# Antibody recognition of a DUF3874 domain-containing protein

The target was the DUF3874 domain-containing protein from *Parabacteroides merdae*.

Target sequence: MVANNRQFQQIPPEEQLFLQYFRLPKKNEVGEFLLSIEILGRIKQKQRDFSYTKTVISNFGRLLKRNGIPSKRSNRGTIYQVVELSKS

Starting antibody Fv, with heavy (HC) and light (LC) chains each numbered sequentially: VH: EVQLVESGGGLVQPGGSLRLSCAASGFSFKYDPIHWVRQAPGKGLEWVAYILTFVNDTSYADSVKGRFTISADTSKNTAYLQMNSLRAEDTAVYYCARETSYYDDDNDDPVDGNMDYWGQGTLVTVSS VL: DIQMTQSPSSLSASVGDRVTITCRASQSVDKFVAWYQQKPGKAPKLLIYSASTLQSGVPSRFSGSRSGTDFTLTISSLQPEDFATYYCQQDDDYPYTFGQGTKVEIK

Predicted structure:
Amino acid sequence: MVANNRQFQQIPPEEQLFLQYFRLPKKNEVGEFLLSIEILGRIKQKQRDFSYTKTVISNFGRLLKRNGIPSKRSNRGTIYQVVELSKS
Amino acid sequence: EVQLVESGGGLVQPGGSLRLSCAASGFSFKYDPIHWVRQAPGKGLEWVAYILTFVNDTSYADSVKGRFTISADTSKNTAYLQMNSLRAEDTAVYYCARETSYYDDDNDDPVDGNMDYWGQGTLVTVSS
Amino acid sequence: DIQMTQSPSSLSASVGDRVTITCRASQSVDKFVAWYQQKPGKAPKLLIYSASTLQSGVPSRFSGSRSGTDFTLTISSLQPEDFATYYCQQDDDYPYTFGQGTKVEIK
Repeated sequence: MVANNRQFQQIPPEEQLFLQYFRLPKKNEVGEFLLSIEILGRIKQKQRDFSYTKTVISNFGRLLKRNGIPSKRSNRGTIYQVVELSKS
Repeated sequence: EVQLVESGGGLVQPGGSLRLSCAASGFSFKYDPIHWVRQAPGKGLEWVAYILTFVNDTSYADSVKGRFTISADTSKNTAYLQMNSLRAEDTAVYYCARETSYYDDDNDDPVDGNMDYWGQGTLVTVSS
Repeated sequence: DIQMTQSPSSLSASVGDRVTITCRASQSVDKFVAWYQQKPGKAPKLLIYSASTLQSGVPSRFSGSRSGTDFTLTISSLQPEDFATYYCQQDDDYPYTFGQGTKVEIK
């Protein structure tokens, strides 16, 4: 029986989806500055069965911050510096 | 100053169609969801639909799915509610409302959103 | 869909009374509950959002609180202009849903 295997826990769904469609900018790469909801919205456009709530948006933003994704303030809140992965 | 003005209400027979408009000024539709909320005479509030244009996201109450379509024309800063196959129970005042959202992830409450501006409503009456 | 069960459906109170209205969500909505005041013939007016945050311009006698899935609107000292119908709403997940309303009447 598997008991308390925190090191083997699955990555949270939102983080897994982020890594599937986005990455950090390389040094001196501009990328895009996006709100957490903009990132999740783009993920939803590419994965039709994905949905999010305000709770999910909140947890996702905190996840990005804790993982050191570069961020800054905007007039609509925290925007994260990311690069969307090309599908082509 | 933020304003929302509904129009297009009126009297229609059951099975008929109407298109409501929600003209906005003082803000852009791009990042703020626009909602339709209705209130039957003497009754409570019922959420109907929303649109968030920057991600082409929409949703509908079960009572209107398949009959109502929300859309927006960002060049006109106007949202629309196309209402088809109208029924007597669709009789209501229809409000549009803006949801303002703010996403500050350094805050204890990182998502901050509210439906802070409402239009005055437009009456739809479905009657023989 | 998330149901918002609001109580009471109506109450009678006097100016100066403390009034408490409650809502229960059928599942977790985190803090994402708003409270509205509506007077006859008018659009709803936002009072409280995110369970406890007072909207700008709303008097401090209005407050909101949360305990799990239970949410409360309190008017600490009822004023003549507070006789209205009050609605809670969850705004965590679509479809957004409202409570049935509470009519606050003069005793």

All structures and binding outcomes described here were computed, not measured.

## 1. HC Tyr31Val

HC Tyr31Val weakened predicted binding relative to the starting design. The replacement exchanged a large aromatic side chain in CDR-H1 for a short, branched one. Neither antibody could be placed reliably on the target, so contacts could not explain the result. Tyrosine was retained.

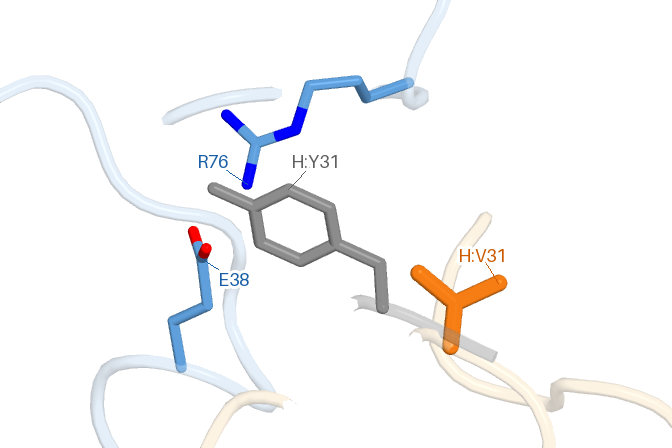
HC Tyr31Val with target Glu38 and Arg76, showing the old side chain in gray, the new one in orange and target residues in blue. In every panel, a dashed line is a polar contact in that particular model; a bond that most other predictions lack is treated as absent in the text.

## 2. HC Asp109Arg

The predicted affinity of the HC Asp109Arg variant came out behind that of the starting design. A short acidic side chain in CDR-H3 became a long basic one. The charge reversal may have been unfavorable against a target rich in lysine and arginine, but the binding geometry was uncertain both before and after. Aspartate stayed.

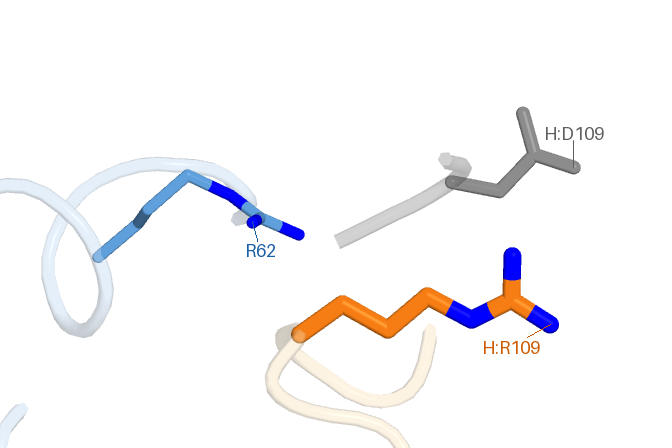
HC Asp109Arg with target Arg62, the earlier binder superimposed on the variant's pose.

## 3. HC Val111Ala

HC Val111Ala was predicted to be a roughly neutral change. Unlike the starting design, the variant had a defined position on the target, with its small CDR-H3 alanine resting against target Lys54, Ile57 and Ser58. The clearer geometry brought no evident advantage, and valine was kept.

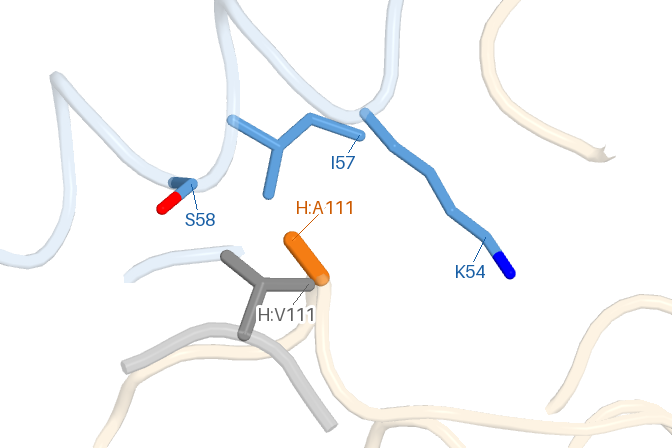
HC Val111Ala with target Lys54, Ile57 and Ser58, the earlier binder superimposed on the variant's pose.

## 4. LC Asp93Val

The LC Asp93Val replacement hurt predicted binding. It removed a negative charge from CDR-L3 and put a branched hydrocarbon in its place. With no dependable structure for either complex, the decline could not be traced to a particular contact. The starting design remained the best design so far.

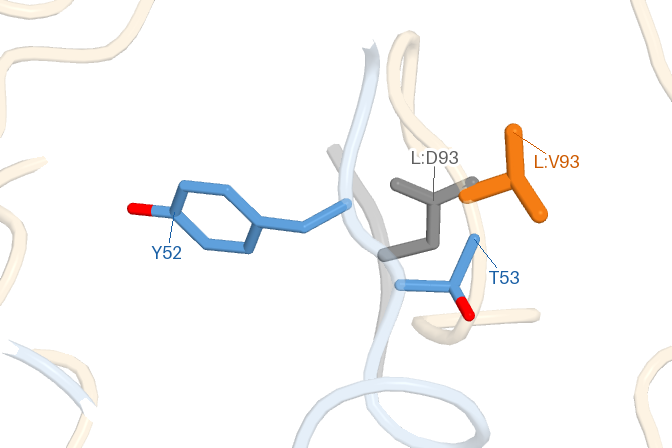
LC Asp93Val with target Tyr52 and Thr53.

## 5. HC Ser101Leu

With HC Ser101Leu, modelled binding deteriorated. Leucine added bulk to CDR-H3 and removed a hydroxyl group, either of which could have disturbed the loop. The orientation on the target remained unresolved, leaving the cause open, and the replacement was dropped.

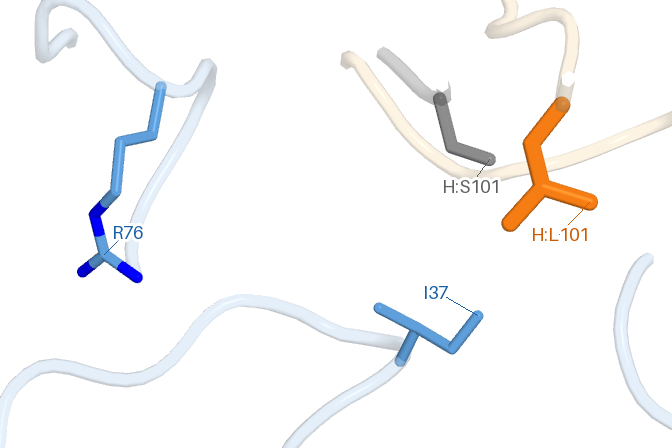
HC Ser101Leu with target Ile37 and Arg76.

## 6. HC Gly113Ser

Set against the starting design, the HC Gly113Ser variant came out ahead in predicted affinity. The antibody now adopted a well-defined orientation, in which the new CDR-H3 serine formed a hydrogen bond with target Lys54.

A serine hydroxyl offers a lysine a polar partner while taking up little room. Serine also permits fewer backbone conformations than glycine, so the benefit may have come from the bond, a steadier loop or both. This variant became the best design so far.

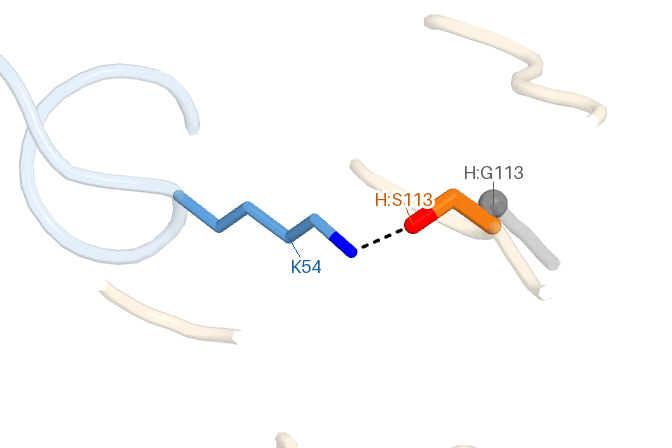
HC Gly113Ser with target Lys54.

## 7. HC Tyr103Phe

HC Tyr103Phe was a predicted setback relative to the design carrying HC Ser113. The CDR-H3 tyrosine had lain against the hydrophobic target residues Leu35, Ile37 and Ile57, while its main chain hydrogen-bonded to that of target Arg76 and Thr78.

Phenylalanine preserved the ring, yet the complex lost its definition. The hydroxyl therefore appeared to matter, although the contacts showed no specific partner for it. Tyrosine was retained.

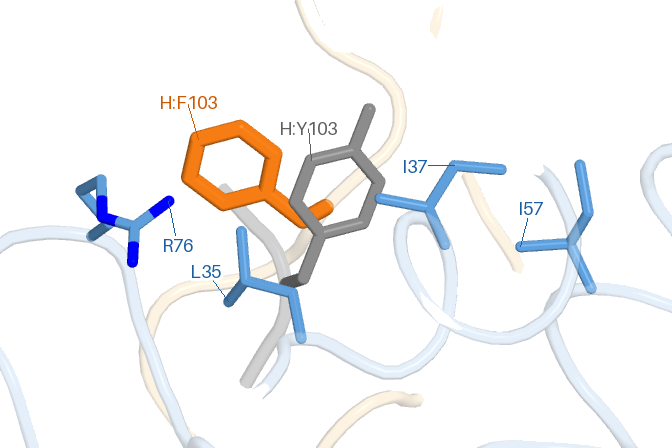
HC Tyr103Phe with target Leu35, Ile37, Ile57 and Arg76.

## 8. HC Ser101Leu

Made this time in the presence of HC Ser113, the HC Ser101Leu replacement again hurt predicted binding. In the best design so far, the backbone of HC Ser101 formed a hydrogen bond with target Arg76; with leucine, no reliable arrangement emerged. Leucine has the same backbone groups, so its larger, nonpolar side chain may have acted indirectly by altering the shape of CDR-H3. Serine stayed.

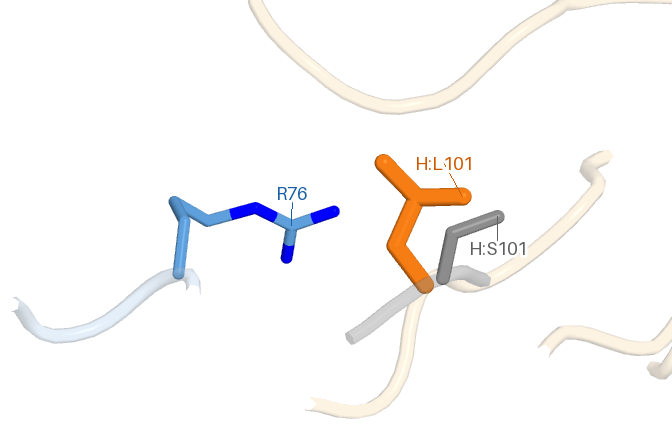
HC Ser101Leu with target Arg76, the variant superimposed on the earlier design's pose.

## 9. HC Asp32Glu

Predicted binding deteriorated sharply with HC Asp32Glu. The CDR-H1 aspartate had formed a salt bridge with target Arg76, whereas the variant could not be positioned with confidence. Glutamate carries the same charge on a side chain one methylene longer. The size of the loss suggested that this site depended on precise placement of the carboxylate, and aspartate was kept.

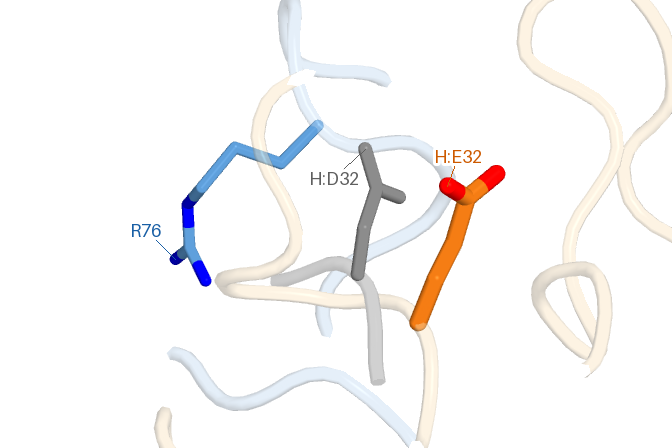
HC Asp32Glu with target Arg76.

## 10. HC Tyr103Asn

The computed affinity of the HC Tyr103Asn variant fell behind that of the best design so far. Asparagine removed the ring that had covered target Leu35, Ile37 and Ile57, and the binding geometry became uncertain. A small amide is a poor match for such aliphatic side chains. Taken with the phenylalanine result, this suggested that the position favored both the ring and the hydroxyl of tyrosine, which was retained.

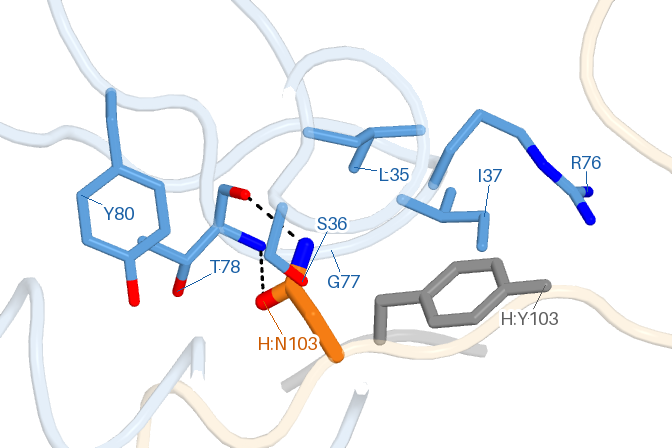
HC Tyr103Asn with target residues including Leu35, Ile37, Arg76 and Thr78.

## 11. LC Phe32Asp

LC Phe32Asp was a large setback for predicted binding. The CDR-L1 phenylalanine had rested against target Lys54, and the aspartate variant had no settled orientation. An acid might seem a natural partner for lysine, but much of a lysine side chain is hydrocarbon. The ring probably supplied a broad surface that aspartate could not, and the replacement was discarded.

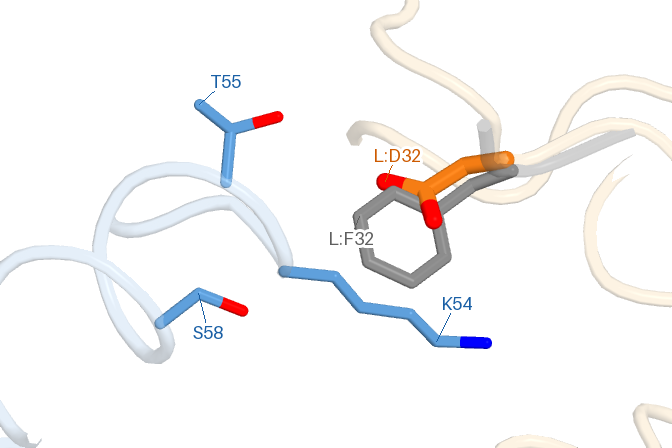
LC Phe32Asp with target Lys54, Thr55 and Ser58, the variant superimposed on the earlier design's pose.

## 12. LC Asp93Asn

The LC Asp93Asn replacement hurt modelled binding severely. The CDR-L3 aspartate had been in contact with target Thr53, and the variant yielded no dependable complex. That contact alone did not explain so large an effect from a side chain of nearly the same size. Both asparagine and the earlier valine removed the negative charge, which pointed to a possible electrostatic role. Aspartate stayed.

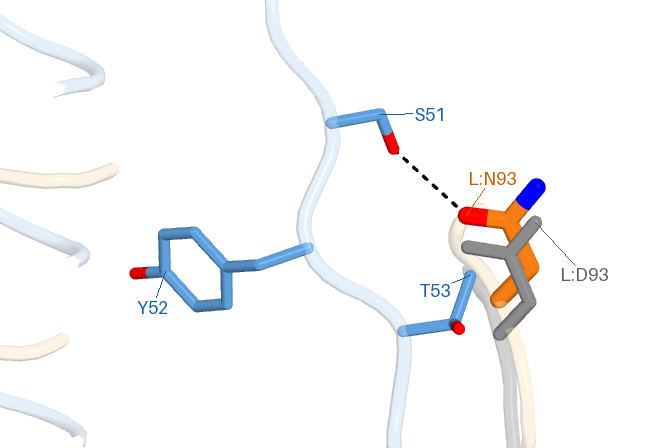
LC Asp93Asn with target Ser51, Tyr52 and Thr53.

## 13. HC Asp105Val

With HC Asp105Val, predicted binding deteriorated greatly. This CDR-H3 aspartate had fitted against target Gly61, Thr78 and Tyr80, hydrogen-bonding to Tyr80 and, through its backbone, to Thr78. The valine variant could not be reliably placed. Its side chain cannot form hydrogen bonds, and its branching close to the backbone may also have distorted the loop. It was not carried forward.

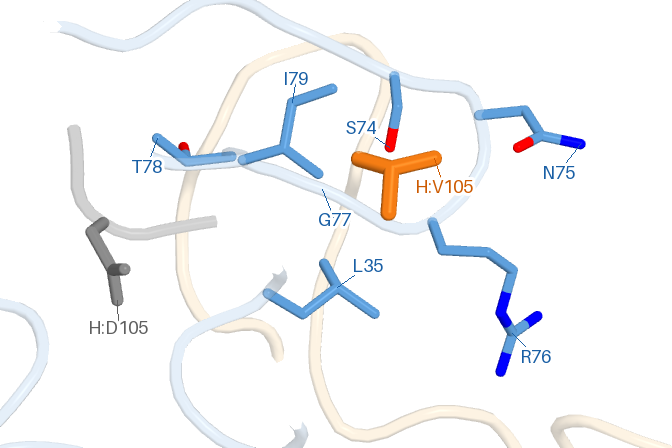
HC Asp105Val with target residues including Leu35, Arg76 and Thr78, the variant superimposed on the earlier design's pose.

## 14. HC Pro110Gly

The predicted affinity of the HC Pro110Gly variant came out far ahead of that of the best design so far. The CDR-H3 proline had pressed against target Ser58 and Arg62, which lie in a helix. Glycine only grazed them, but the neighboring HC Val111 gained a hydrogen bond from its backbone to target Ser58.

Removing the proline ring plausibly freed the loop to present its main chain to the helix, outweighing the lost packing. HC Gly110 was carried forward together with HC Ser113.

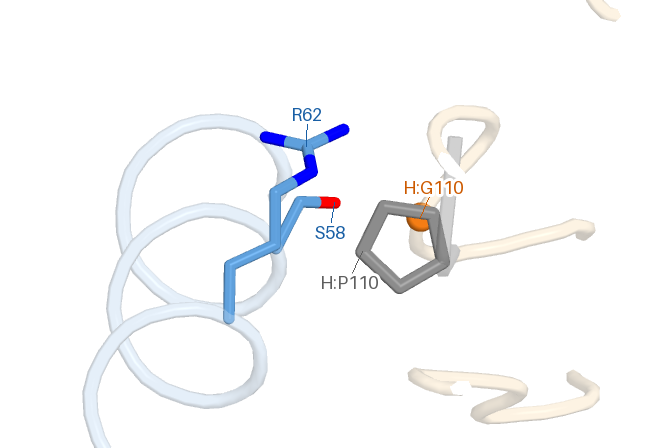
HC Pro110Gly with target Ser58 and Arg62.

## 15. HC Phe54Leu

HC Phe54Leu was a predicted improvement. In CDR-H2, phenylalanine had contacted target Ile37 and Glu38, whereas leucine reached only Glu38. Elsewhere, HC Val111 lost its packing against target Ser58, although its backbone hydrogen bond remained.

These losses did not explain the gain. A smaller aliphatic side chain may simply have fitted beside the target helix with less strain. HC Leu54 joined HC Gly110 and HC Ser113 in the best design so far.

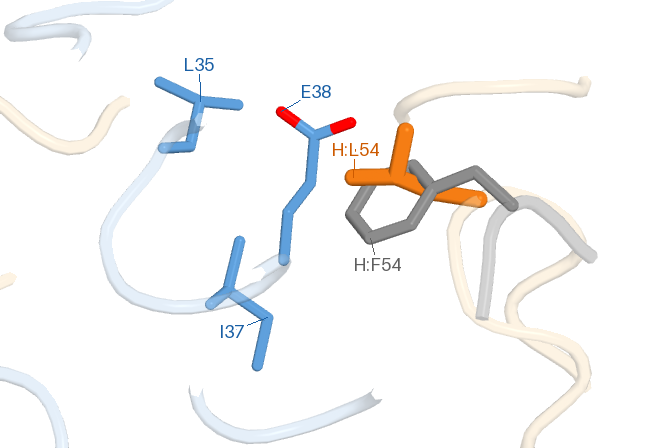
HC Phe54Leu with target Leu35, Ile37 and Glu38.

## 16. HC Thr100Tyr

The HC Thr100Tyr replacement was about neutral for predicted binding. The CDR-H3 threonine had made no persistent contact with the target. Tyrosine reached target Arg76, and HC Asp108 gained a salt bridge with target Arg66. The added interactions brought no clear benefit, perhaps because they were offset by the cost of displacing water or adjusting the loop. Threonine was kept.

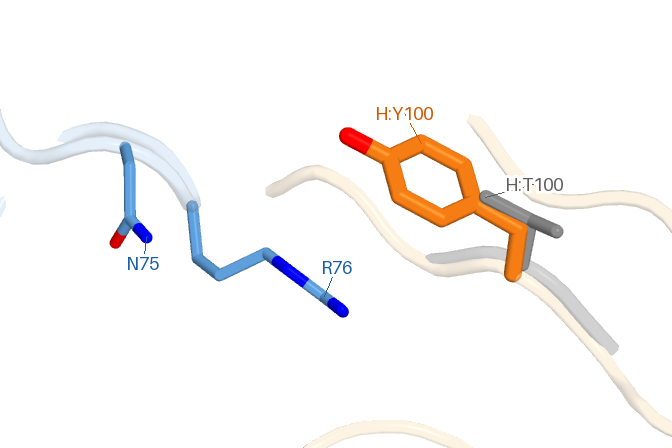
HC Thr100Tyr with target Asn75 and Arg76.

## 17. LC Lys31Tyr

Modelled binding declined with LC Lys31Tyr. The CDR-L1 lysine had no consistent partner on the target. Tyrosine brushed target Ser58, and LC Tyr96 gained a hydrogen bond to target Lys54. These contacts did not account for the decline, which may have reflected a role for the lysine within the antibody itself. The replacement was dropped.

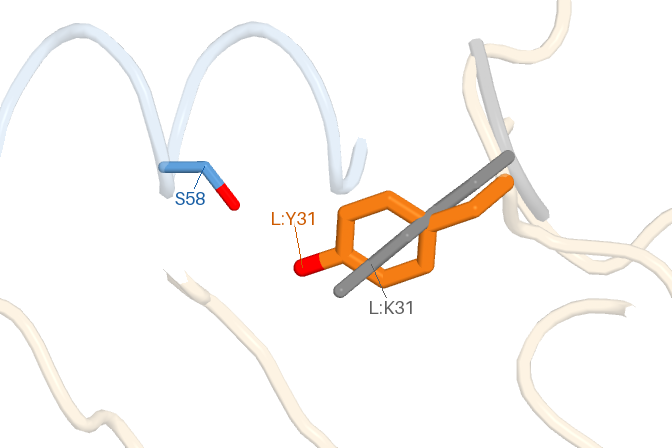
LC Lys31Tyr with target Ser58.

## 18. LC Phe32Met

The LC Phe32Met variant came out behind the best design so far in predicted affinity. Methionine, like phenylalanine, lay against target Lys54, and LC Tyr96 again gained a hydrogen bond to that lysine. Preserving a nonpolar contact was apparently not enough. Together with the aspartate result, this suggested a preference for a flat, rigid aromatic ring beside the lysine, and phenylalanine was retained.

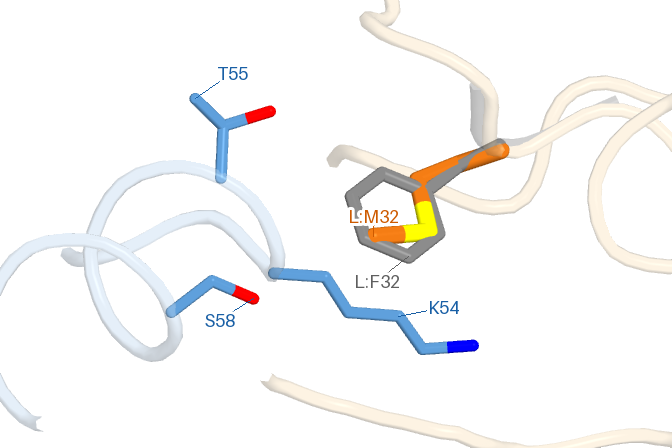
LC Phe32Met with target Lys54, Thr55 and Ser58.

## The final design and the target's preferences

The best design overall was HC Phe54Leu/Pro110Gly/Gly113Ser, with an unchanged light chain. It had a confidently modelled interface and was predicted to bind far better than the starting antibody.

Final sequence: VH: EVQLVESGGGLVQPGGSLRLSCAASGFSFKYDPIHWVRQAPGKGLEWVAYILTLVNDTSYADSVKGRFTISADTSKNTAYLQMNSLRAEDTAVYYCARETSYYDDDNDDGVDSNMDYWGQGTLVTVSS VL: DIQMTQSPSSLSASVGDRVTITCRASQSVDKFVAWYQQKPGKAPKLLIYSASTLQSGVPSRFSGSRSGTDFTLTISSLQPEDFATYYCQQDDDYPYTFGQGTKVEIK

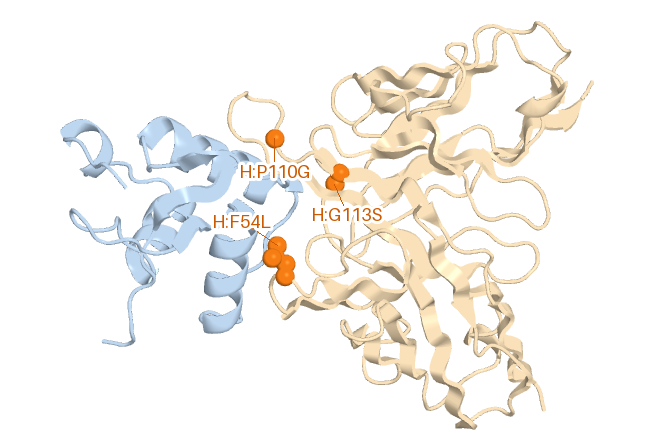
The whole final complex, with the target in pale blue, the binder in pale orange and side chains that differ from the start as orange spheres.

The predictions favored an acidic binding surface matched to the target's basic residues. Target Lys54 was a focal point, forming salt bridges with HC Glu99 and LC Asp91, hydrogen-bonding to the small, polar HC Ser113, and lying against HC Val111 and the aromatic LC Phe32. Nearby, LC Asp92 hydrogen-bonded to target Lys54 and Thr55, and aspartate was preferred at LC position 93, beside target Thr53.

Target Arg76 was another focus, engaging the short carboxylate side chain of HC Asp32 and the backbones of HC Ser101 and HC Tyr103, with HC Tyr31 and HC Tyr102 alongside. Tyrosine at HC position 103 was the favored cover for target Leu35, Ile37 and Ile57, and aspartate at HC position 105 supplied a hydrogen bond to target Tyr80. Further salt bridges, not tested by replacement, joined HC Asp57 to target Lys44, HC Asp104 to target Arg73, HC Asp106 to target Lys65 and Arg73, and HC Asp108 to target Arg62.

Around these anchors, the predictions favored compact side chains: leucine over phenylalanine at HC position 54, serine over leucine at HC position 101, and flexible glycine over proline at HC position 110. They disfavored neutralizing, reversing or lengthening the aspartates tested, and replacing HC Tyr31, HC Tyr103 or LC Phe32. New tyrosines at the margin of the interface added contacts without improving predicted binding.